Shaping a minibinder against a MaoC-like protein

Our starting design is a 63-residue minibinder with three helices and a loop linking the second to the third. It has no dependable resting place on its target, a MaoC-like domain-containing protein from Austwickia. Every structure and outcome here is computed, and none has been checked by experiment.

The target sequence: MTSMKISDVAEGDVLGPLTVPVDRERLLAYAAASGDHNRIHWDSQVARSVGLPDVIAHGMWTMGSAIEVLGPLAADPGSIRHYSTKFVSPVVVPSSGAVEITVVGEVKKVTACDVMIELEVRCAQEKVLSRTRVVLASDQEKAAN

The starting binder: MSEVREIARAVLDNSGARDVYEALKFFLERWHEANGGDEDDVDIEDSEVFRELREVFREARRR

Predicted structure:
């Protein structure tokens, strides 16, 4: 197992791949914990009525799960200065079994103060997030707070 | 500030999260709902929010 400090990364360094499974039970737990009870996340008939193939995962579940790829760099979310994405395709979750998202991160910019990492997030080889960027404060900036 | 801490605590207590990254994804959803962001575009640039989240999770992990 290799861990890296934020201060030790270089442009072009790659994180992952990480796979994160999701099934219908996980979506129900996420809905309960998050408070987002939109029926497209648990009701197939409603999901199809609005043009979706079936029940889909919450976009924020995908966004939150993708950031787990950063685990080797930092132990807590306090280093995150900025996290942005655009939801571009749904993560469709079957009635039985699981589907997985795959996450790869690449360090795109390193400065004295921060590190910018771009994430590629796919489900079944389709991008589900675009323009996904995380900015992490350097270890020095975390200590200053 | 107390709203951020209350939300983070509720997520930890009710989610079964095993570590800080698990809890973060639940927190992001609640934060987004509270702040009325664009459904397809999400942009979170408030470092004080993440700092407060860190403090709550560190306190919880000591228990």

Each variant adds swaps to the best binder so far, the working design, and is judged against it. Swaps always refer to the binder.

We begin with K25N/F26V/L28W/D41E, which ranks about level with the start. Three swaps lie in the second helix and one in the loop. The model cannot place the binder reliably before or after, so there are no contacts to interpret, and we keep the starting design.

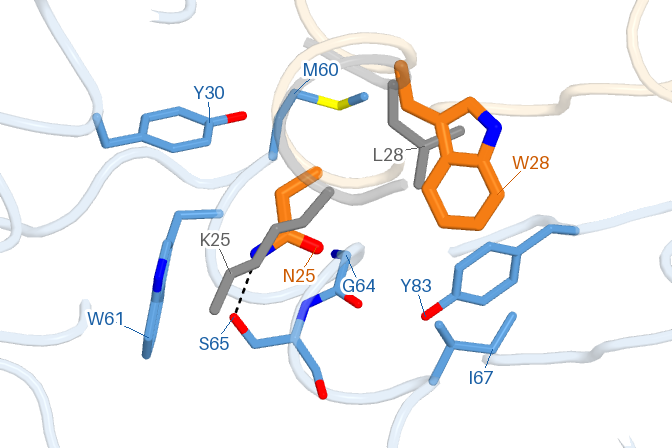
K25N and L28W near target Y30, M60, W61 and G64, with old side chains in gray, new ones in orange and target residues in blue. Only one of the repeated predictions is pictured each time, with dashes for its possible hydrogen bonds; only those that persist from model to model count as bonds in the text.

N14R/R54G is predicted to boost binding and becomes the working design. The binder now has a pose we can read. R14, in the first helix, makes no lasting contact, while G54, in the third, just grazes target D76, P77 and G78. Removing a long arginine may let that helix approach the target, but we cannot separate the two swaps.

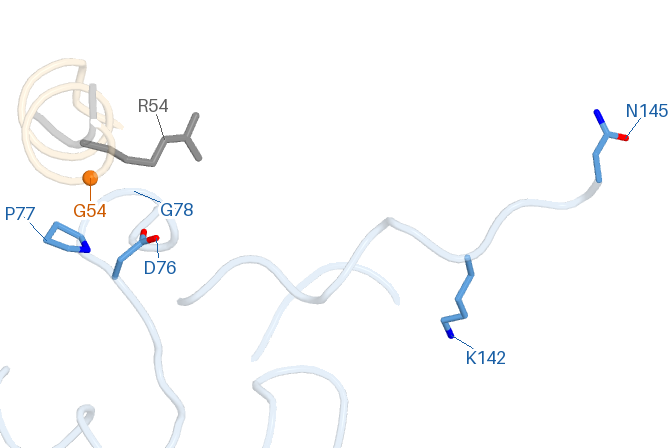
R54G with target D76, P77 and G78.

E22F/F26V/E29Y, all in the second helix, ranks higher, and we carry it forward. Binder position 22 trades a salt bridge with target R26 for an aromatic ring against target Y30 and A33. The smaller V26 still meets target A33 and S34 and adds Y30. Binder E29 sat near the like-charged target D36, whereas Y29 rests on it and keeps contact with S34 and M60. More nonpolar contact and less repulsion plausibly outweigh the lost bridge and a lost hydrogen bond from binder K25 to target S65.

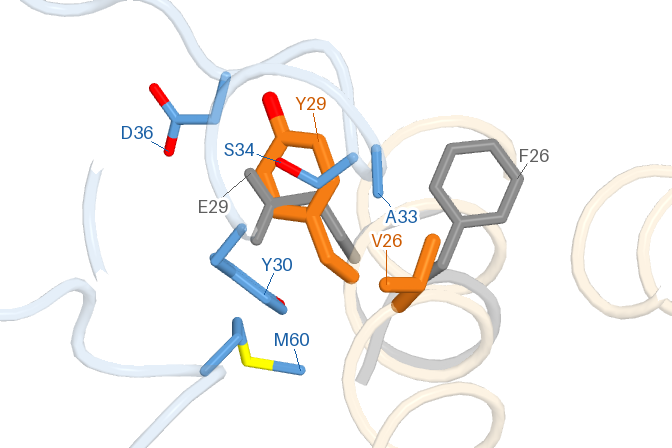
E29Y and F26V with target Y30, A33, S34, D36 and M60.

V26Y/Y29E/V42A/F57W brings a predicted loss and is set aside. Binder E29 puts negative charge back beside target D36, Y26 misses target S34, and binder F22 comes off target Y30 and A33. In the loop, A42 keeps valine's partners, and in the third helix W57 reaches beyond target P77 to A75 and D76. The disturbed second helix is a reasonable suspect, though no swap is tested alone.

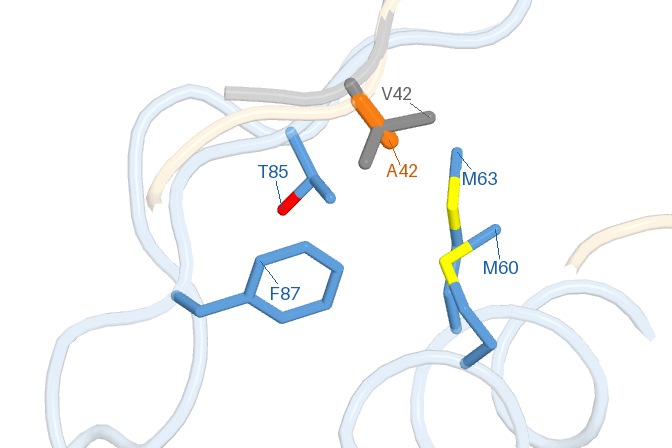
V42A with target M60, M63, T85 and F87.

D41E by itself leaves the ranking essentially unchanged. The longer acid in the loop still lies against target K86 and pairs with target R131, but loses the salt bridge to K86. Either acid seems to suit this positive patch, and the working design stays as it is.

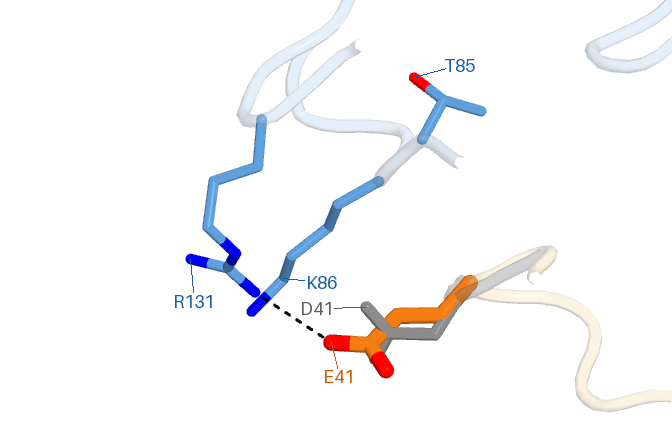
D41E with target T85, K86 and R131.

With E45S, further along the loop, we get a predicted gain, which we keep. Both side chains lean on target H82, so the contacts do not explain the improvement. Perhaps a small, neutral residue is easier to accommodate at the edge of the target's sheet.

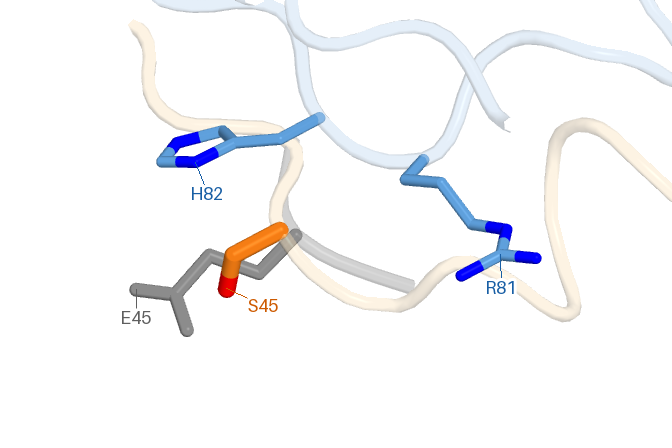
E45S with target R81 and H82.

Y21H/D41E ranks higher and joins the working design. In the second helix, H21 keeps target E68 but gives up tyrosine's contacts with A74 and A75 and its hydrogen bond to the G71 backbone. Binder E41 now bridges to both target K86 and R131, as aspartate did. Elsewhere, binder L28 reaches target M63 and binder D43 leaves target H82. These shifts offer no clear explanation, and D41E alone made no difference.

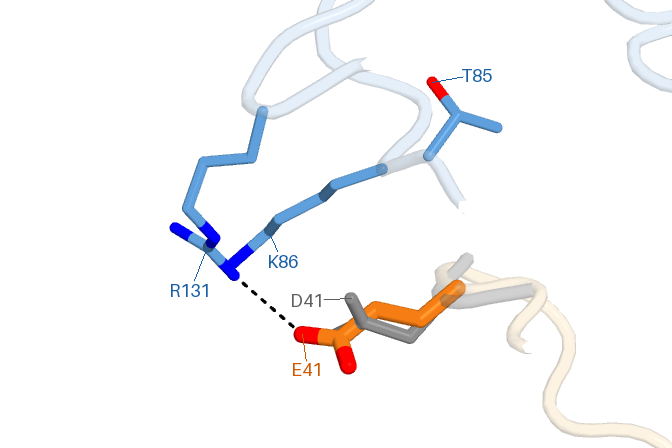
D41E with target T85, K86 and R131.

S15T/V20T/K25A is predicted to boost binding, so all three swaps stay. Binder T15 brushes target A33, and T20 finds target P77. A25 gives up lysine's salt bridge to target E68 and its contact with S65, while still nestling against target Y30, W61 and G64. Around it, binder H21 and L24 reach target I67, and F22 reaches target R26. A small residue at 25 may let the helix settle more snugly, although the threonines could contribute too.

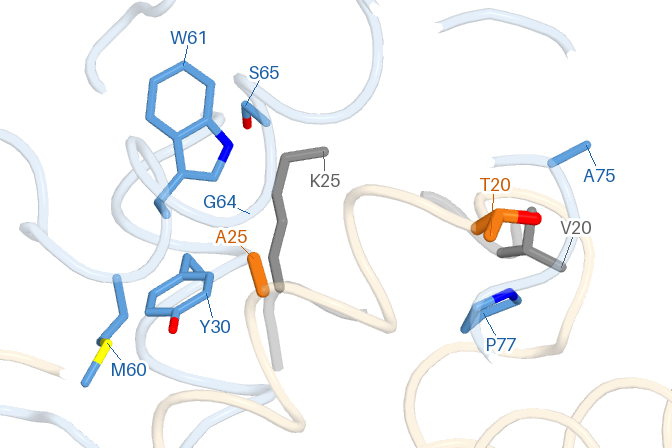
K25A and V20T with target Y30, W61, G64, S65 and P77.

V42L/F50L/R51N produces a large predicted loss and is dropped. Binder L42 still touches target M60 and M63 but misses F87. In the third helix, L50 loses phenylalanine's contacts with target H82 and Y83, though N51 gains a hydrogen bond to target R81. The links from binder E41 to target R131 and binder D43 to target H82 also break. Poorer packing along the target's sheet is a likely cause.

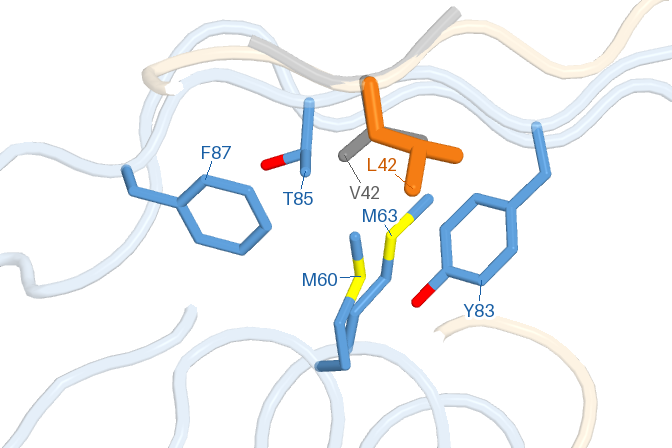
V42L with target M60, M63, Y83, T85 and F87.

L24G/D46N/R51N ranks far lower, and the working design stands. Glycine removes the side chain that lay on target I67, and binder H21 loses that residue too. Glycine also tends to destabilize helices. Binder positions 46 and 51 remain marginal, skimming target R81 and G78 respectively. The missing leucine is an appealing explanation, but R51N appears in both this loss and the previous one, so we cannot clear it.

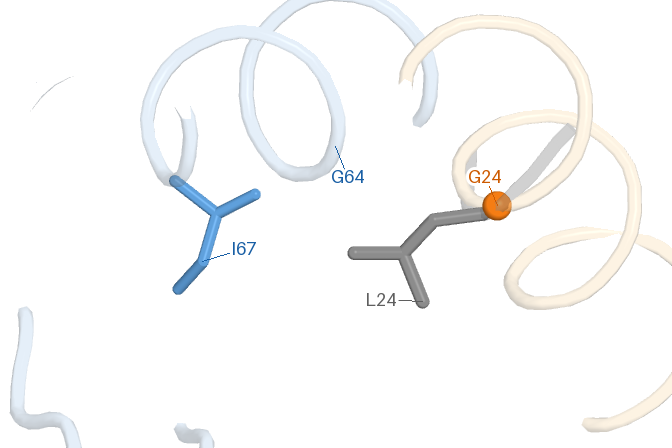
L24G with target G64 and I67.

E41D/V42N/I44D is predicted to diminish binding sharply, and we discard it. All three loop positions lose steady contact. Gone are the salt bridge to target R131, the packing against target M60, M63 and F87, and the backbone hydrogen bonds to target Y83, T85 and F87. A new backbone bond from binder S47 to target R81 does not make up for them. Replacing nonpolar side chains with polar ones probably unseats a loop that had paired with the target like an extra strand.

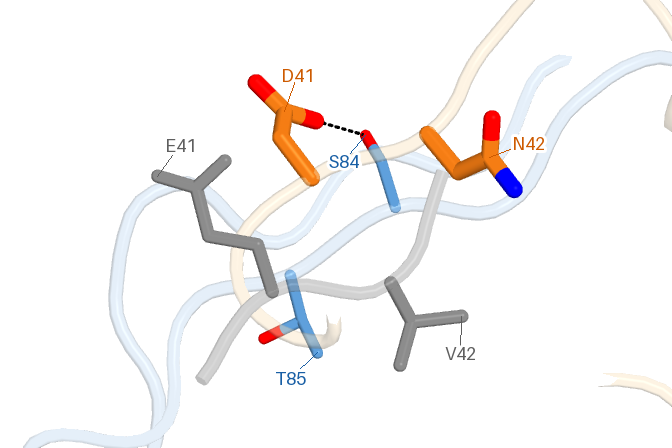
V42N and E41D with target S84 and T85, the old binder laid onto the new pose.

H21Y, restoring the original tyrosine, is a predicted draw and is not adopted. Either ring lies against target I67 and E68, and binder L24 picks up target G64. In this setting the position seems to accept both.

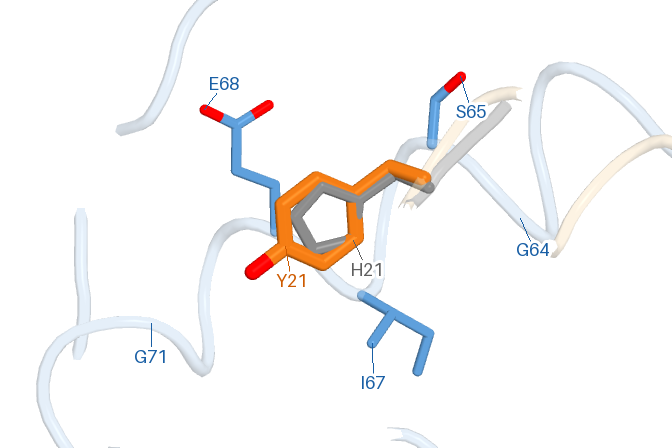
H21Y with target G64, I67 and E68.

V26L ranks far lower and is rejected. Leucine adds just one carbon and touches the same target residues, Y30, A33 and S34. Yet binder F22 loses target R26, and binder A25 loses target G64. We can infer a tight space, where a larger side chain nudges the helix out of place. That fits the earlier gain that included replacing phenylalanine here, and the loss that included tyrosine.

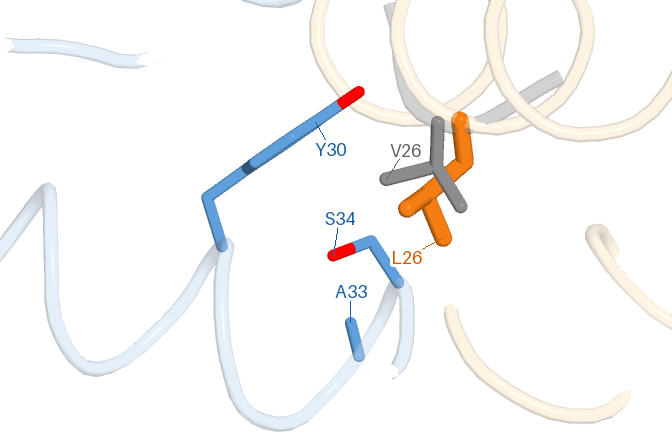
V26L with target Y30, A33 and S34.

E39P/D43R/G54A makes no appreciable difference to the ranking, so we leave it behind. Binder position 39 stays at the fringe of target F87. R43 lies along target H82 and S84, while the hydrogen bond to H82 passes from binder D43 to S45. Binder A54 meets target P77, and E41 loses its packing against target K86. These positions may be tolerant, or small effects may cancel.

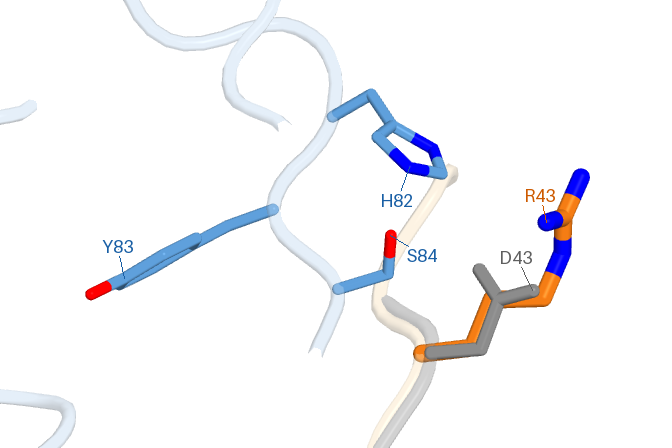
D43R with target H82, Y83 and S84.

For R14L/F22V/R58K, the outcome is a steep predicted loss, and none is kept. Binder L14 cannot make arginine's hydrogen bond to the backbone of target A32. V22 loses the ring's whole footprint across target R26, A29, Y30 and A33, and binder H21 slips off target I67. Binder K58 preserves the salt bridge to target D76, which points suspicion toward the other two swaps.

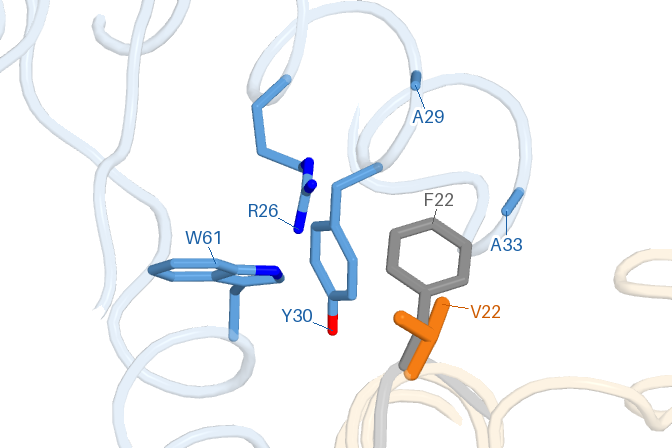
F22V with target R26, A29, Y30, A33 and W61.

H21Y/V42P/D43V/S47G ranks higher and becomes the working design. Binder P42 keeps valine's nonpolar partners and its backbone bond to target T85, and now packs against T85 as well. V43 rests on target S84, leaving binder S45 to hydrogen-bond with target H82. Y21 keeps histidine's partners, G47 only grazes target I80 and R81, and binder L24 and R58 gain packing on target G64 and D76 respectively. Since H21Y alone was neutral, a stiffer, better-seated loop is a plausible reason.

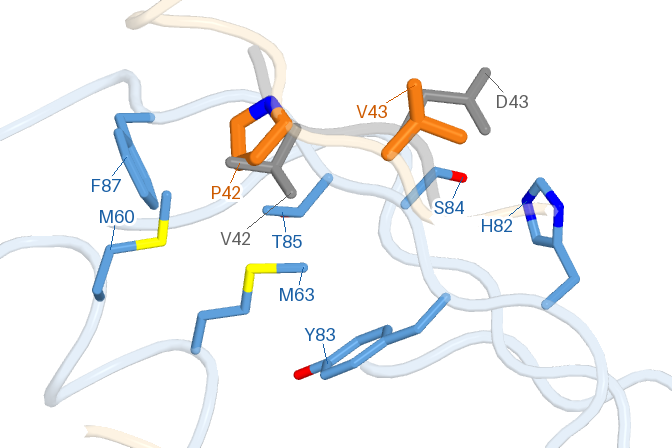
V42P and D43V with target M60, M63, H82, S84, T85 and F87.

R30T/P42Y is predicted to diminish binding and is not retained. In the second helix, T30 loses arginine's hydrogen bond to the target A33 backbone, although binder R14 picks one up. Y42 holds target M60, M63 and F87 but no longer packs against T85. Salt bridges from binder D19 to target R26 and binder E41 to target K86 disappear. The ring may be too bulky, but either swap could be responsible.

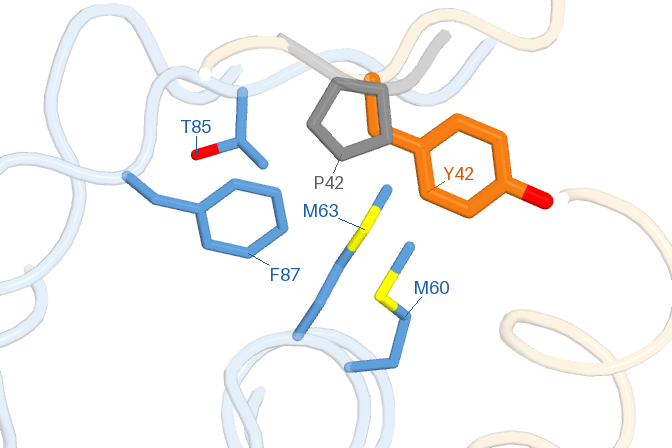
P42Y with target M60, M63, T85 and F87.

The best design overall is therefore the one reached with H21Y/V42P/D43V/S47G. It ranks far above the start, and its interface is predicted with confidence.

Its sequence: MSEVREIARAVLDRTGARDTYFALAVFLYRWHEANGGDEDEPVISDGEVFRELGEVFREARRR

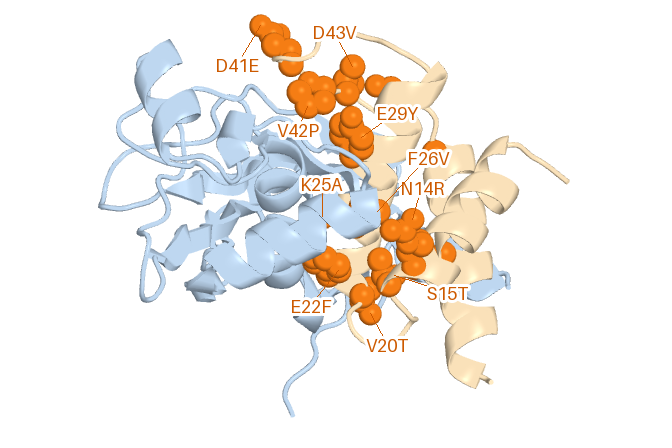
The final complex, with the target in pale blue, the binder in pale orange and side chains that differ from the start as orange spheres.

So what does this target want? The predictions favor a closely fitted second helix. That means an aromatic ring at binder 22 against target Y30 and A33, alanine at 25 against target W61 and G64, and a compact valine at 26. Around them, a ring at 21 and leucine at 24 cover target I67, and a neutral tyrosine at 29 lies beside target D36.

They also favor a loop whose backbone pairs with target Y83, T85 and F87. It carries an acid at binder 41 near target K86, proline or valine at 42 against target M60, M63 and F87, isoleucine at 44 and a small serine at 45. In the third helix, F50 covers target P77, I80 and Y83, position 54 stays small, and a positive residue at 58 meets target D76. Binder R14 and R30 add hydrogen bonds to the target's backbone.

The clearest thing to avoid is extra bulk at binder 26. With less certainty, because the swaps came in groups, the predictions also disfavor an acid at 29, trimming the side chains at 22, 24 or 50, larger residues at 42, asparagine at 51, and polar replacements at 42 and 44.